# Editing a minibinder against an FMN reductase

A methionine on a helix of the target, an FMN reductase from the PVC group of bacteria, meets two phenylalanines of the starting binder. It belongs to a largely hydrophobic site that this 66-residue minibinder covers with two helices.

Target sequence: MRIAVICCSLNPESRSAAMAEYLREPLSRAEIEVDWIDLRDHPLPMCDGSTVYGQPEVQAMGERVRAADGVILALPIYNYDANAAAKNLIELTGKPAWLNKTVSFICSAGGRGSFMSIMPMANSLMLDFRCVIVPRFVYADDSDFDDGELSSLIQERIAELAEETVRMTSALSQANAST

Starting binder: SDEELKQDFRKNFKISMNWFKADLAKARAAGSSEGNDALIAFLELVLSAYGDFFREMFGDDPDSDN

Folding the sequences together gives this model.
Amino acid sequence: MRIAVICCSLNPESRSAAMAEYLREPLSRAEIEVDWIDLRDHPLPMCDGSTVYGQPEVQAMGERVRAADGVILALPIYNYDANAAAKNLIELTGKPAWLNKTVSFICSAGGRGSFMSIMPMANSLMLDFRCVIVPRFVYADDSDFDDGELSSLIQERIAELAEETVRMTSALSQANAST
Amino acid sequence: SDEELKQDFRKNFKISMNWFKADLAKARAAGSSEGNDALIAFLELVLSAYGDFFREMFGDDPDSDN
Repeated sequence: MRIAVICCSLNPESRSAAMAEYLREPLSRAEIEVDWIDLRDHPLPMCDGSTVYGQPEVQAMGERVRAADGVILALPIYNYDANAAAKNLIELTGKPAWLNKTVSFICSAGGRGSFMSIMPMANSLMLDFRCVIVPRFVYADDSDFDDGELSSLIQERIAELAEETVRMTSALSQANAST
Repeated sequence: SDEELKQDFRKNFKISMNWFKADLAKARAAGSSEGNDALIAFLELVLSAYGDFFREMFGDDPDSDN
């Protein structure tokens, strides 16, 4: 019923946030609520593994993730891994927010690489929180942009990711609602 | 490396698939109800999508160790 789109880059000129804008049209064709979350608008403390979880901004973010049936993470790849802000979001909000979520990824990178760079985060979500990882990964680097416009191939992959995310989230939501 | 990340993901993805397979077998054994039929439909959807992805990504069947 509800999908959260979370833009995890803290860069004012985020490419992953620009990629996430291409979700609007495909998601608008579904009868769903979309919660658009940009971490640039929601400063979070660094996780200390201790008392930080009680802070109001952490609690508020945790409730937005928990309320979503599925999550699309739009994030930059730094050093062959998800950016620190995405990892910190997951650490702060933890199992109560992420348990049994459908999760999909839209990744940007500065150089040529592969979506394998998101696999450590995907593994953690699968094994720790029993997340349903949507098996459609979107990865774009600088060569996929022409004069600030994302290539039509990557735009199509974003639409396919959106459709599969909605399909899998809707099926999970129906299964949960009937129990 | 990419290959190390790929092989690690392959192992963890199979673990996740096996949990869904066990859940599906349990749901099928429990019999028909509106809630149980919805759960079966969800698990069949996930396993179909995961099977297709696994074959596309790794070039083999998820039930094969070769």

That methionine is target M126. The binder's first helix runs mainly along target residues 114 to 130, while its second reaches the loop around target I133 and the target's last helix. All structures and binding effects here are computed, not measured. Each trial edits the current lead, initially the starting binder.

## Trial 1: K6→R + E34→D + F42→W + F53→I

Binder K6 rests on target M116, and E34 grazes target S178. F42 nestles against target V132, A171 and L172, and F53 against target P135 and F137. Does this variant enhance predicted binding?

Prediction: No, it greatly reduces binding.

The variant cannot be placed reliably on the target. Tryptophan may be too bulky at position 42, or isoleucine a poor substitute for the ring at 53, but neither is tested alone.

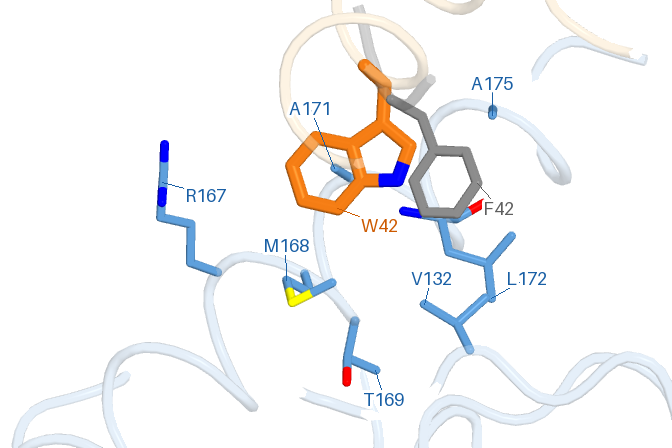
F42→W, overlaid on the earlier pose near target V132, A171 and L172, with the old side chain gray, the new one orange and target residues blue. In every panel, a dashed line is a polar contact in that particular model; the discussion ignores those that don't recur across predictions.

## Trial 2: D2→E + K6→L + F9→Y + L39→Y

Binder D2 hydrogen-bonds to target S114, K6 meets target M116, F9 lies on target M119 and M126, and L39 brushes target A175. Do these edits affect modelled binding?

Prediction: They seem to: binding weakens sharply.

No dependable arrangement emerges, so contacts cannot show which edit is responsible.

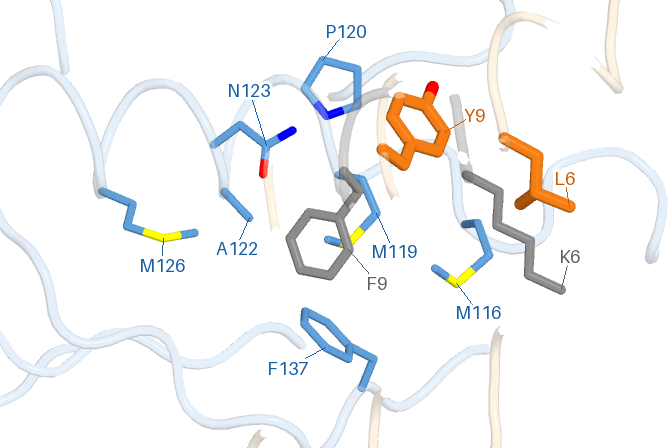
F9→Y + K6→L beside target M116, M119, N123 and M126.

## Trial 3: L5→G

Binder L5, early in the first helix, sits against target M116 and P120. Is L5→G expected to weaken binding?

Prediction: Yes, severely.

The binder's position becomes uncertain. Glycine removes the side chain and loosens helices, and either effect could explain the loss.

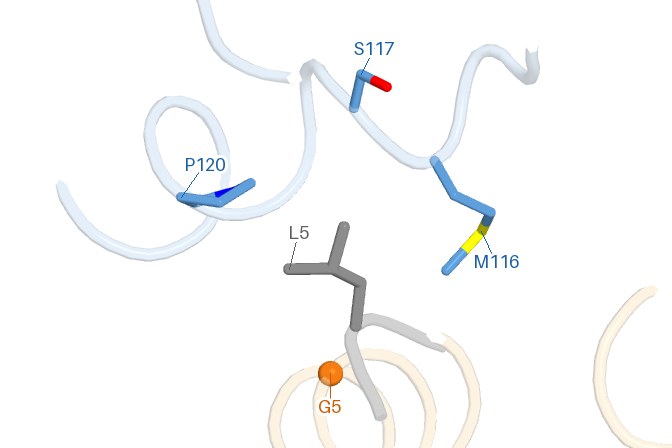
L5→G beside target M116, S117 and P120.

## Trial 4: D2→Q + A38→I + F42→M + L45→K

Binder D2 hydrogen-bonds to target S114. On the second helix, A38 skims target Q174, A175 and S178, F42 contacts target V132, A171 and L172, and L45 meets target R167 and M168. Any computed binding penalty from these edits?

Prediction: Yes, a large one.

Q2 loses the hydrogen bond. I38 settles on target Q174 and A175, but M42 exchanges target V132 for A175, and K45 only grazes target R167, whose like charge may repel it. Binder Y50 and M57 also lose packing, suggesting a disturbance along the helix.

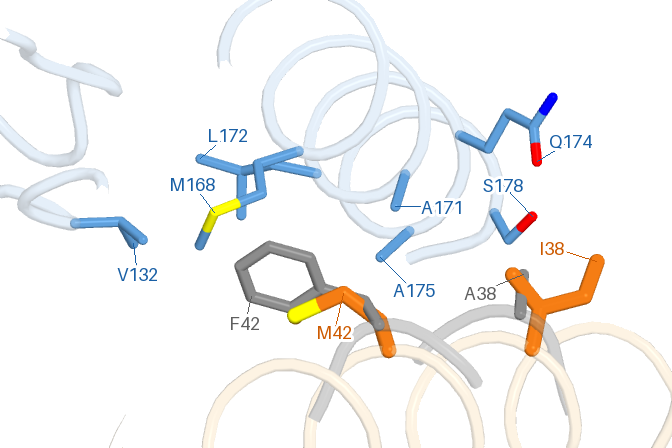
F42→M + A38→I among target V132, A171, L172, Q174 and A175.

## Trial 5: N12→A

Binder N12, midway along the first helix, touches target N123 and L127. Does the N12→A variant enhance predicted binding?

Prediction: Yes, it enhances binding, and the variant becomes the current lead.

A12 keeps both contacts, and binder S16 now reaches target M126. Alanine favors helices and probably suits the neighboring leucine better than a polar amide does.

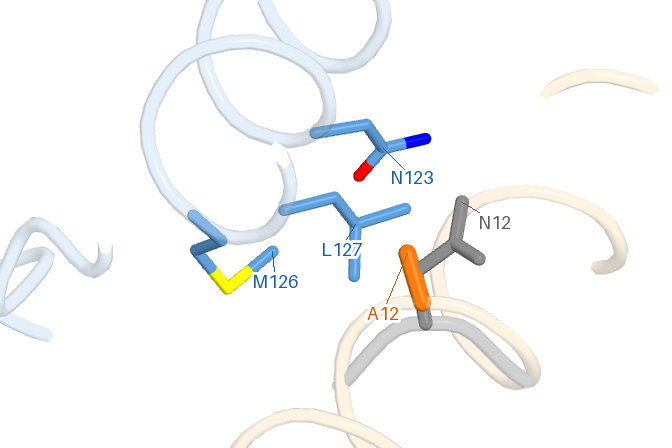
N12→A facing target N123, M126 and L127.

## Trial 6: S1→T + F9→Y + F13→V

Binder S1, at the chain's tip, has no lasting target contact. F9 and F13 share target M126, and F9 also meets target M119. Do these edits affect modelled binding?

Prediction: They seem to: binding weakens greatly.

Y9 adds target A122, N123 and F137, but V13 scarcely reaches target M126, and binder F20 leaves target V132. Valine may leave a gap, or tyrosine's hydroxyl may be costly to bury. Extra contacts at one position do not guarantee a better design.

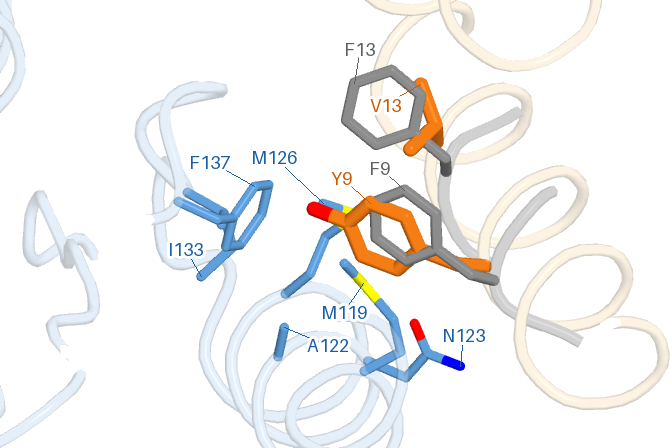
F9→Y + F13→V near target M119, N123, M126 and F137.

## Trial 7: G35→T

Binder G35, early in the second helix, lightly touches the target's final residues, S178 and T179. Is G35→T expected to weaken binding?

Prediction: Yes, by a wide margin.

T35 presses against both and hydrogen-bonds to the backbone of target S178, yet binder L45 and V46 lose target M168 and V132, respectively. The added bulk plausibly props the helix away from those hydrophobic partners.

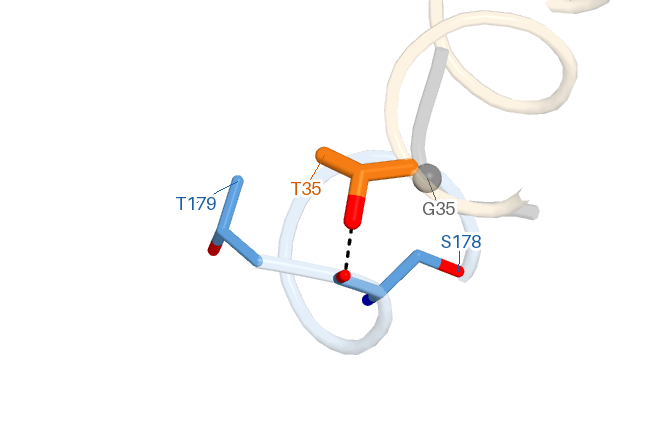
G35→T next to target S178 and T179.

## Trial 8: L5→K + D8→E + A49→L

In the current lead, L5 contacts target Y80, M116 and P120. D8 just reaches target N123, and A49, on the second helix, skims target P135 and E164. Any computed binding penalty from these edits?

Prediction: None; it's a bonus, and all three edits carry forward.

K5 keeps target M116 and P120 and hydrogen-bonds to the backbone of target Y80. E8 remains peripheral, while L49 rests on target E164 and M168. Binder L39 gains packing, although S16, L45 and V46 lose some. Lysine's hydrocarbon stem may stand in for leucine, and L49 may fill spare room, but their contributions cannot be separated.

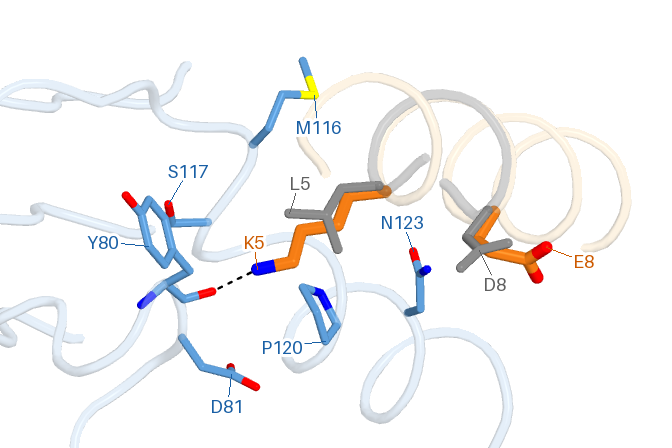
L5→K + D8→E with target Y80, M116, P120 and N123.

## Trial 9: A12→N

Binder A12 lies against target N123 and L127, and this edit restores the starting residue. Does the A12→N variant enhance predicted binding?

Prediction: No, it reduces binding.

N12 has the same partners, so contacts do not explain the difference. The result agrees with trial 5 and may reflect asparagine's lower helix propensity.

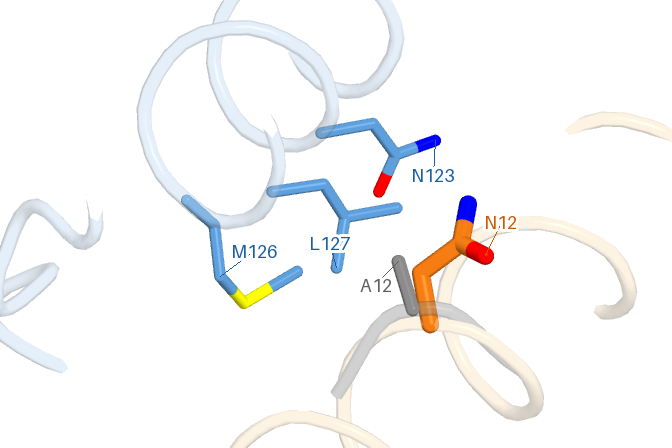
A12→N facing target N123, M126 and L127.

## Trial 10: D2→K + K5→L + A38→M + Y50→F

Binder D2 hydrogen-bonds to target S114 and K5 to the backbone of target Y80; both touch target M116. A38 brushes target Q174 and A175. Y50 lies on target I133 and P135, hydrogen-bonding to the former's backbone. Do these edits affect modelled binding?

Prediction: They seem to: binding weakens drastically.

No trustworthy complex is found. Changing three hydrogen-bonding side chains together is a plausible cause, though the bulk of M38 could also matter.

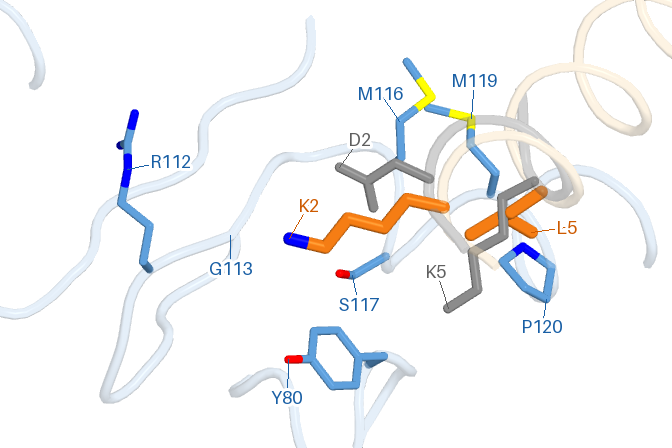
K5→L + D2→K, overlaid on the earlier pose near target Y80, R112, M116 and P120.

## Trial 11: K6→M + L49→N + F53→I

Binder K6 touches target M116, L49 meets target E164 and M168, and F53 covers target P135 and F137. Are these edits expected to weaken binding?

Prediction: Yes, greatly.

The variant has no well-defined placement. A polar residue at 49 and the missing ring at 53 may erode the second helix's hydrophobic face. F53→I also appears in trial 1, but never alone.

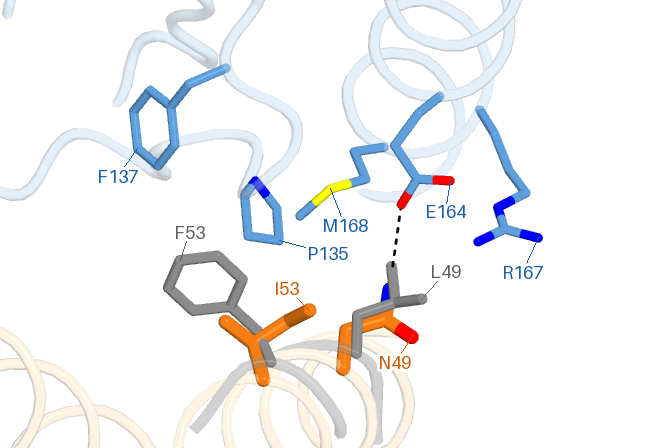
L49→N + F53→I near target P135, F137, E164 and M168.

## Trial 12: Q7→R + F9→T + A30→K + D60→E

Binder F9 now contacts target M119, N123 and M126. Q7 in the first helix and the loop residues A30 and D60 make no lasting contact. Any computed binding penalty from these edits?

Prediction: None; binding improves, and this variant becomes the current lead.

T9 keeps target M119 and hydrogen-bonds to target N123. Binder S16 regains target M126, and F53 adds target F115. The small polar threonine may let the helices seat more closely. The other edited residues still lack steady contacts, but could contribute through charge or stability.

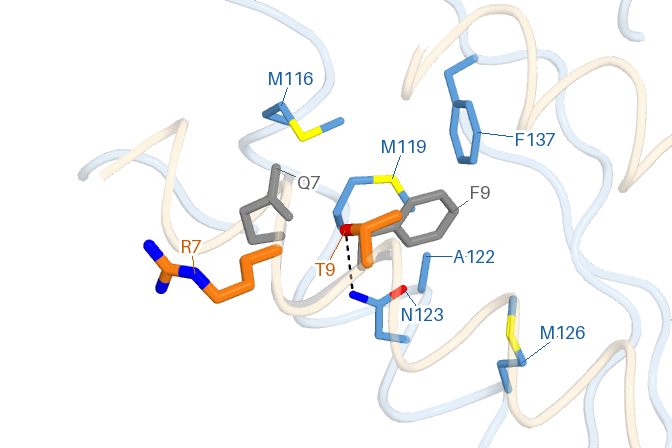
F9→T + Q7→R with target M119, N123 and M126.

## Trial 13: T9→F + S16→N + S33→G + N66→Q

Binder T9 engages target M119 and N123, and S16 touches target M126. Loop residues S33 and N66 have no steady target partner. Does this variant enhance predicted binding?

Prediction: No, it reduces binding.

F9 contacts target M119 and M126 but forfeits the hydrogen bond. N16 retains target M126, while binder F53 loses target F115. This supports a role for threonine at 9 without isolating it.

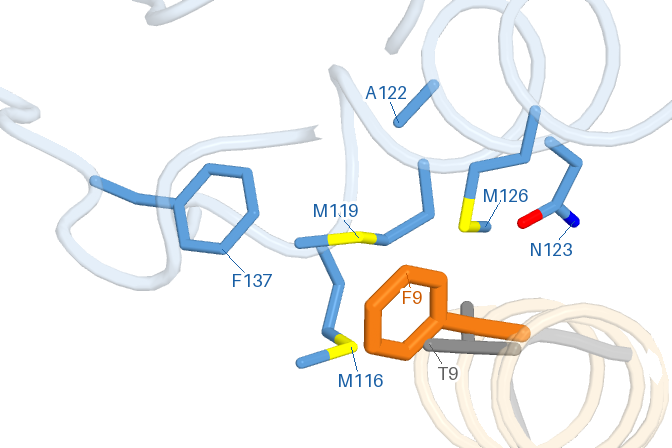
T9→F with target M119, N123 and M126.

## Trial 14: A12→K

Binder A12 presents its methyl group to target N123 and L127. Does A12→K affect modelled binding?

Prediction: It seems to: binding weakens.

K12 keeps both partners, and binder F13 and L45 even gain packing, so the contacts offer no clear explanation. With lysine and asparagine both trailing alanine, this position appears to prefer something small and nonpolar.

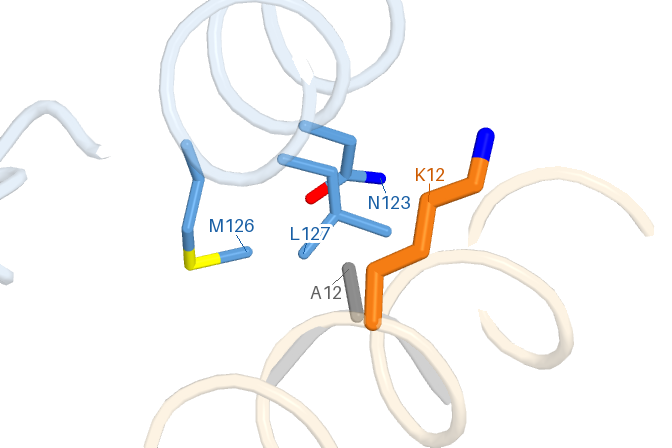
A12→K facing target N123, M126 and L127.

## Trial 15: F53→L

Binder F53, late in the second helix, spans target F115, P135 and F137. Is F53→L expected to weaken binding?

Prediction: Yes, it does.

L53 holds only target P135. Binder F13 gains target M119, but D2 loses target S114 and M116. Leucine is hydrophobic, yet probably lacks the reach and flat face needed to engage the two target rings.

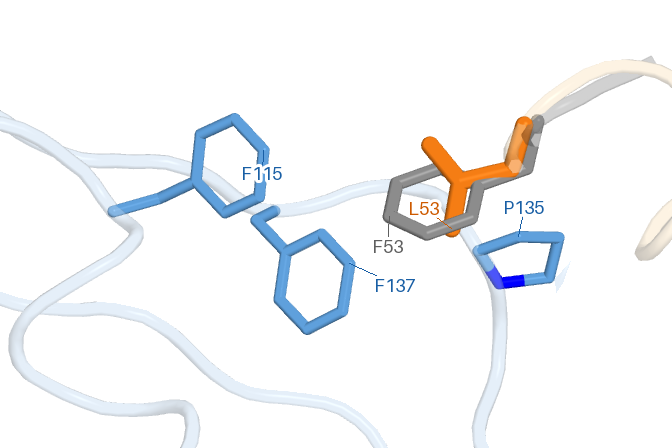
F53→L among target F115, P135 and F137.

## The final design

The best design comes from trial 12 and is predicted to bind far better than the start. It carries L5→K + Q7→R + D8→E + F9→T + N12→A + A30→K + A49→L + D60→E.

Final binder: SDEEKKRETRKAFKISMNWFKADLAKARAKGSSEGNDALIAFLELVLSLYGDFFREMFGEDPDSDN

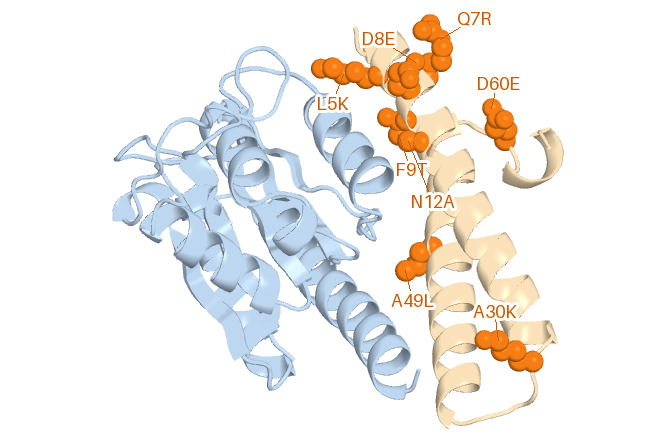
The final complex, with the target pale blue, the binder pale orange and side chains that differ from the start as orange spheres.

## What this target wants

On the binder's first helix, the predictions favor a substantial side chain at 5 against target M116 and P120, and a small nonpolar one at 12. F13, I15 and W19 cover target M126 and L127 with hydrophobic groups. D2, K5 and T9 supply hydrogen bonds, though the evidence for these comes from combined edits.

On the second helix, they favor an aromatic ring at 53. The best design also has F42 and L49 against the target's last helix, and Y50 bonded to the backbone of target I133, none of them tested alone.

The predictions argue most directly against glycine at 5, asparagine or lysine at 12, threonine in place of glycine at 35, and leucine at 53.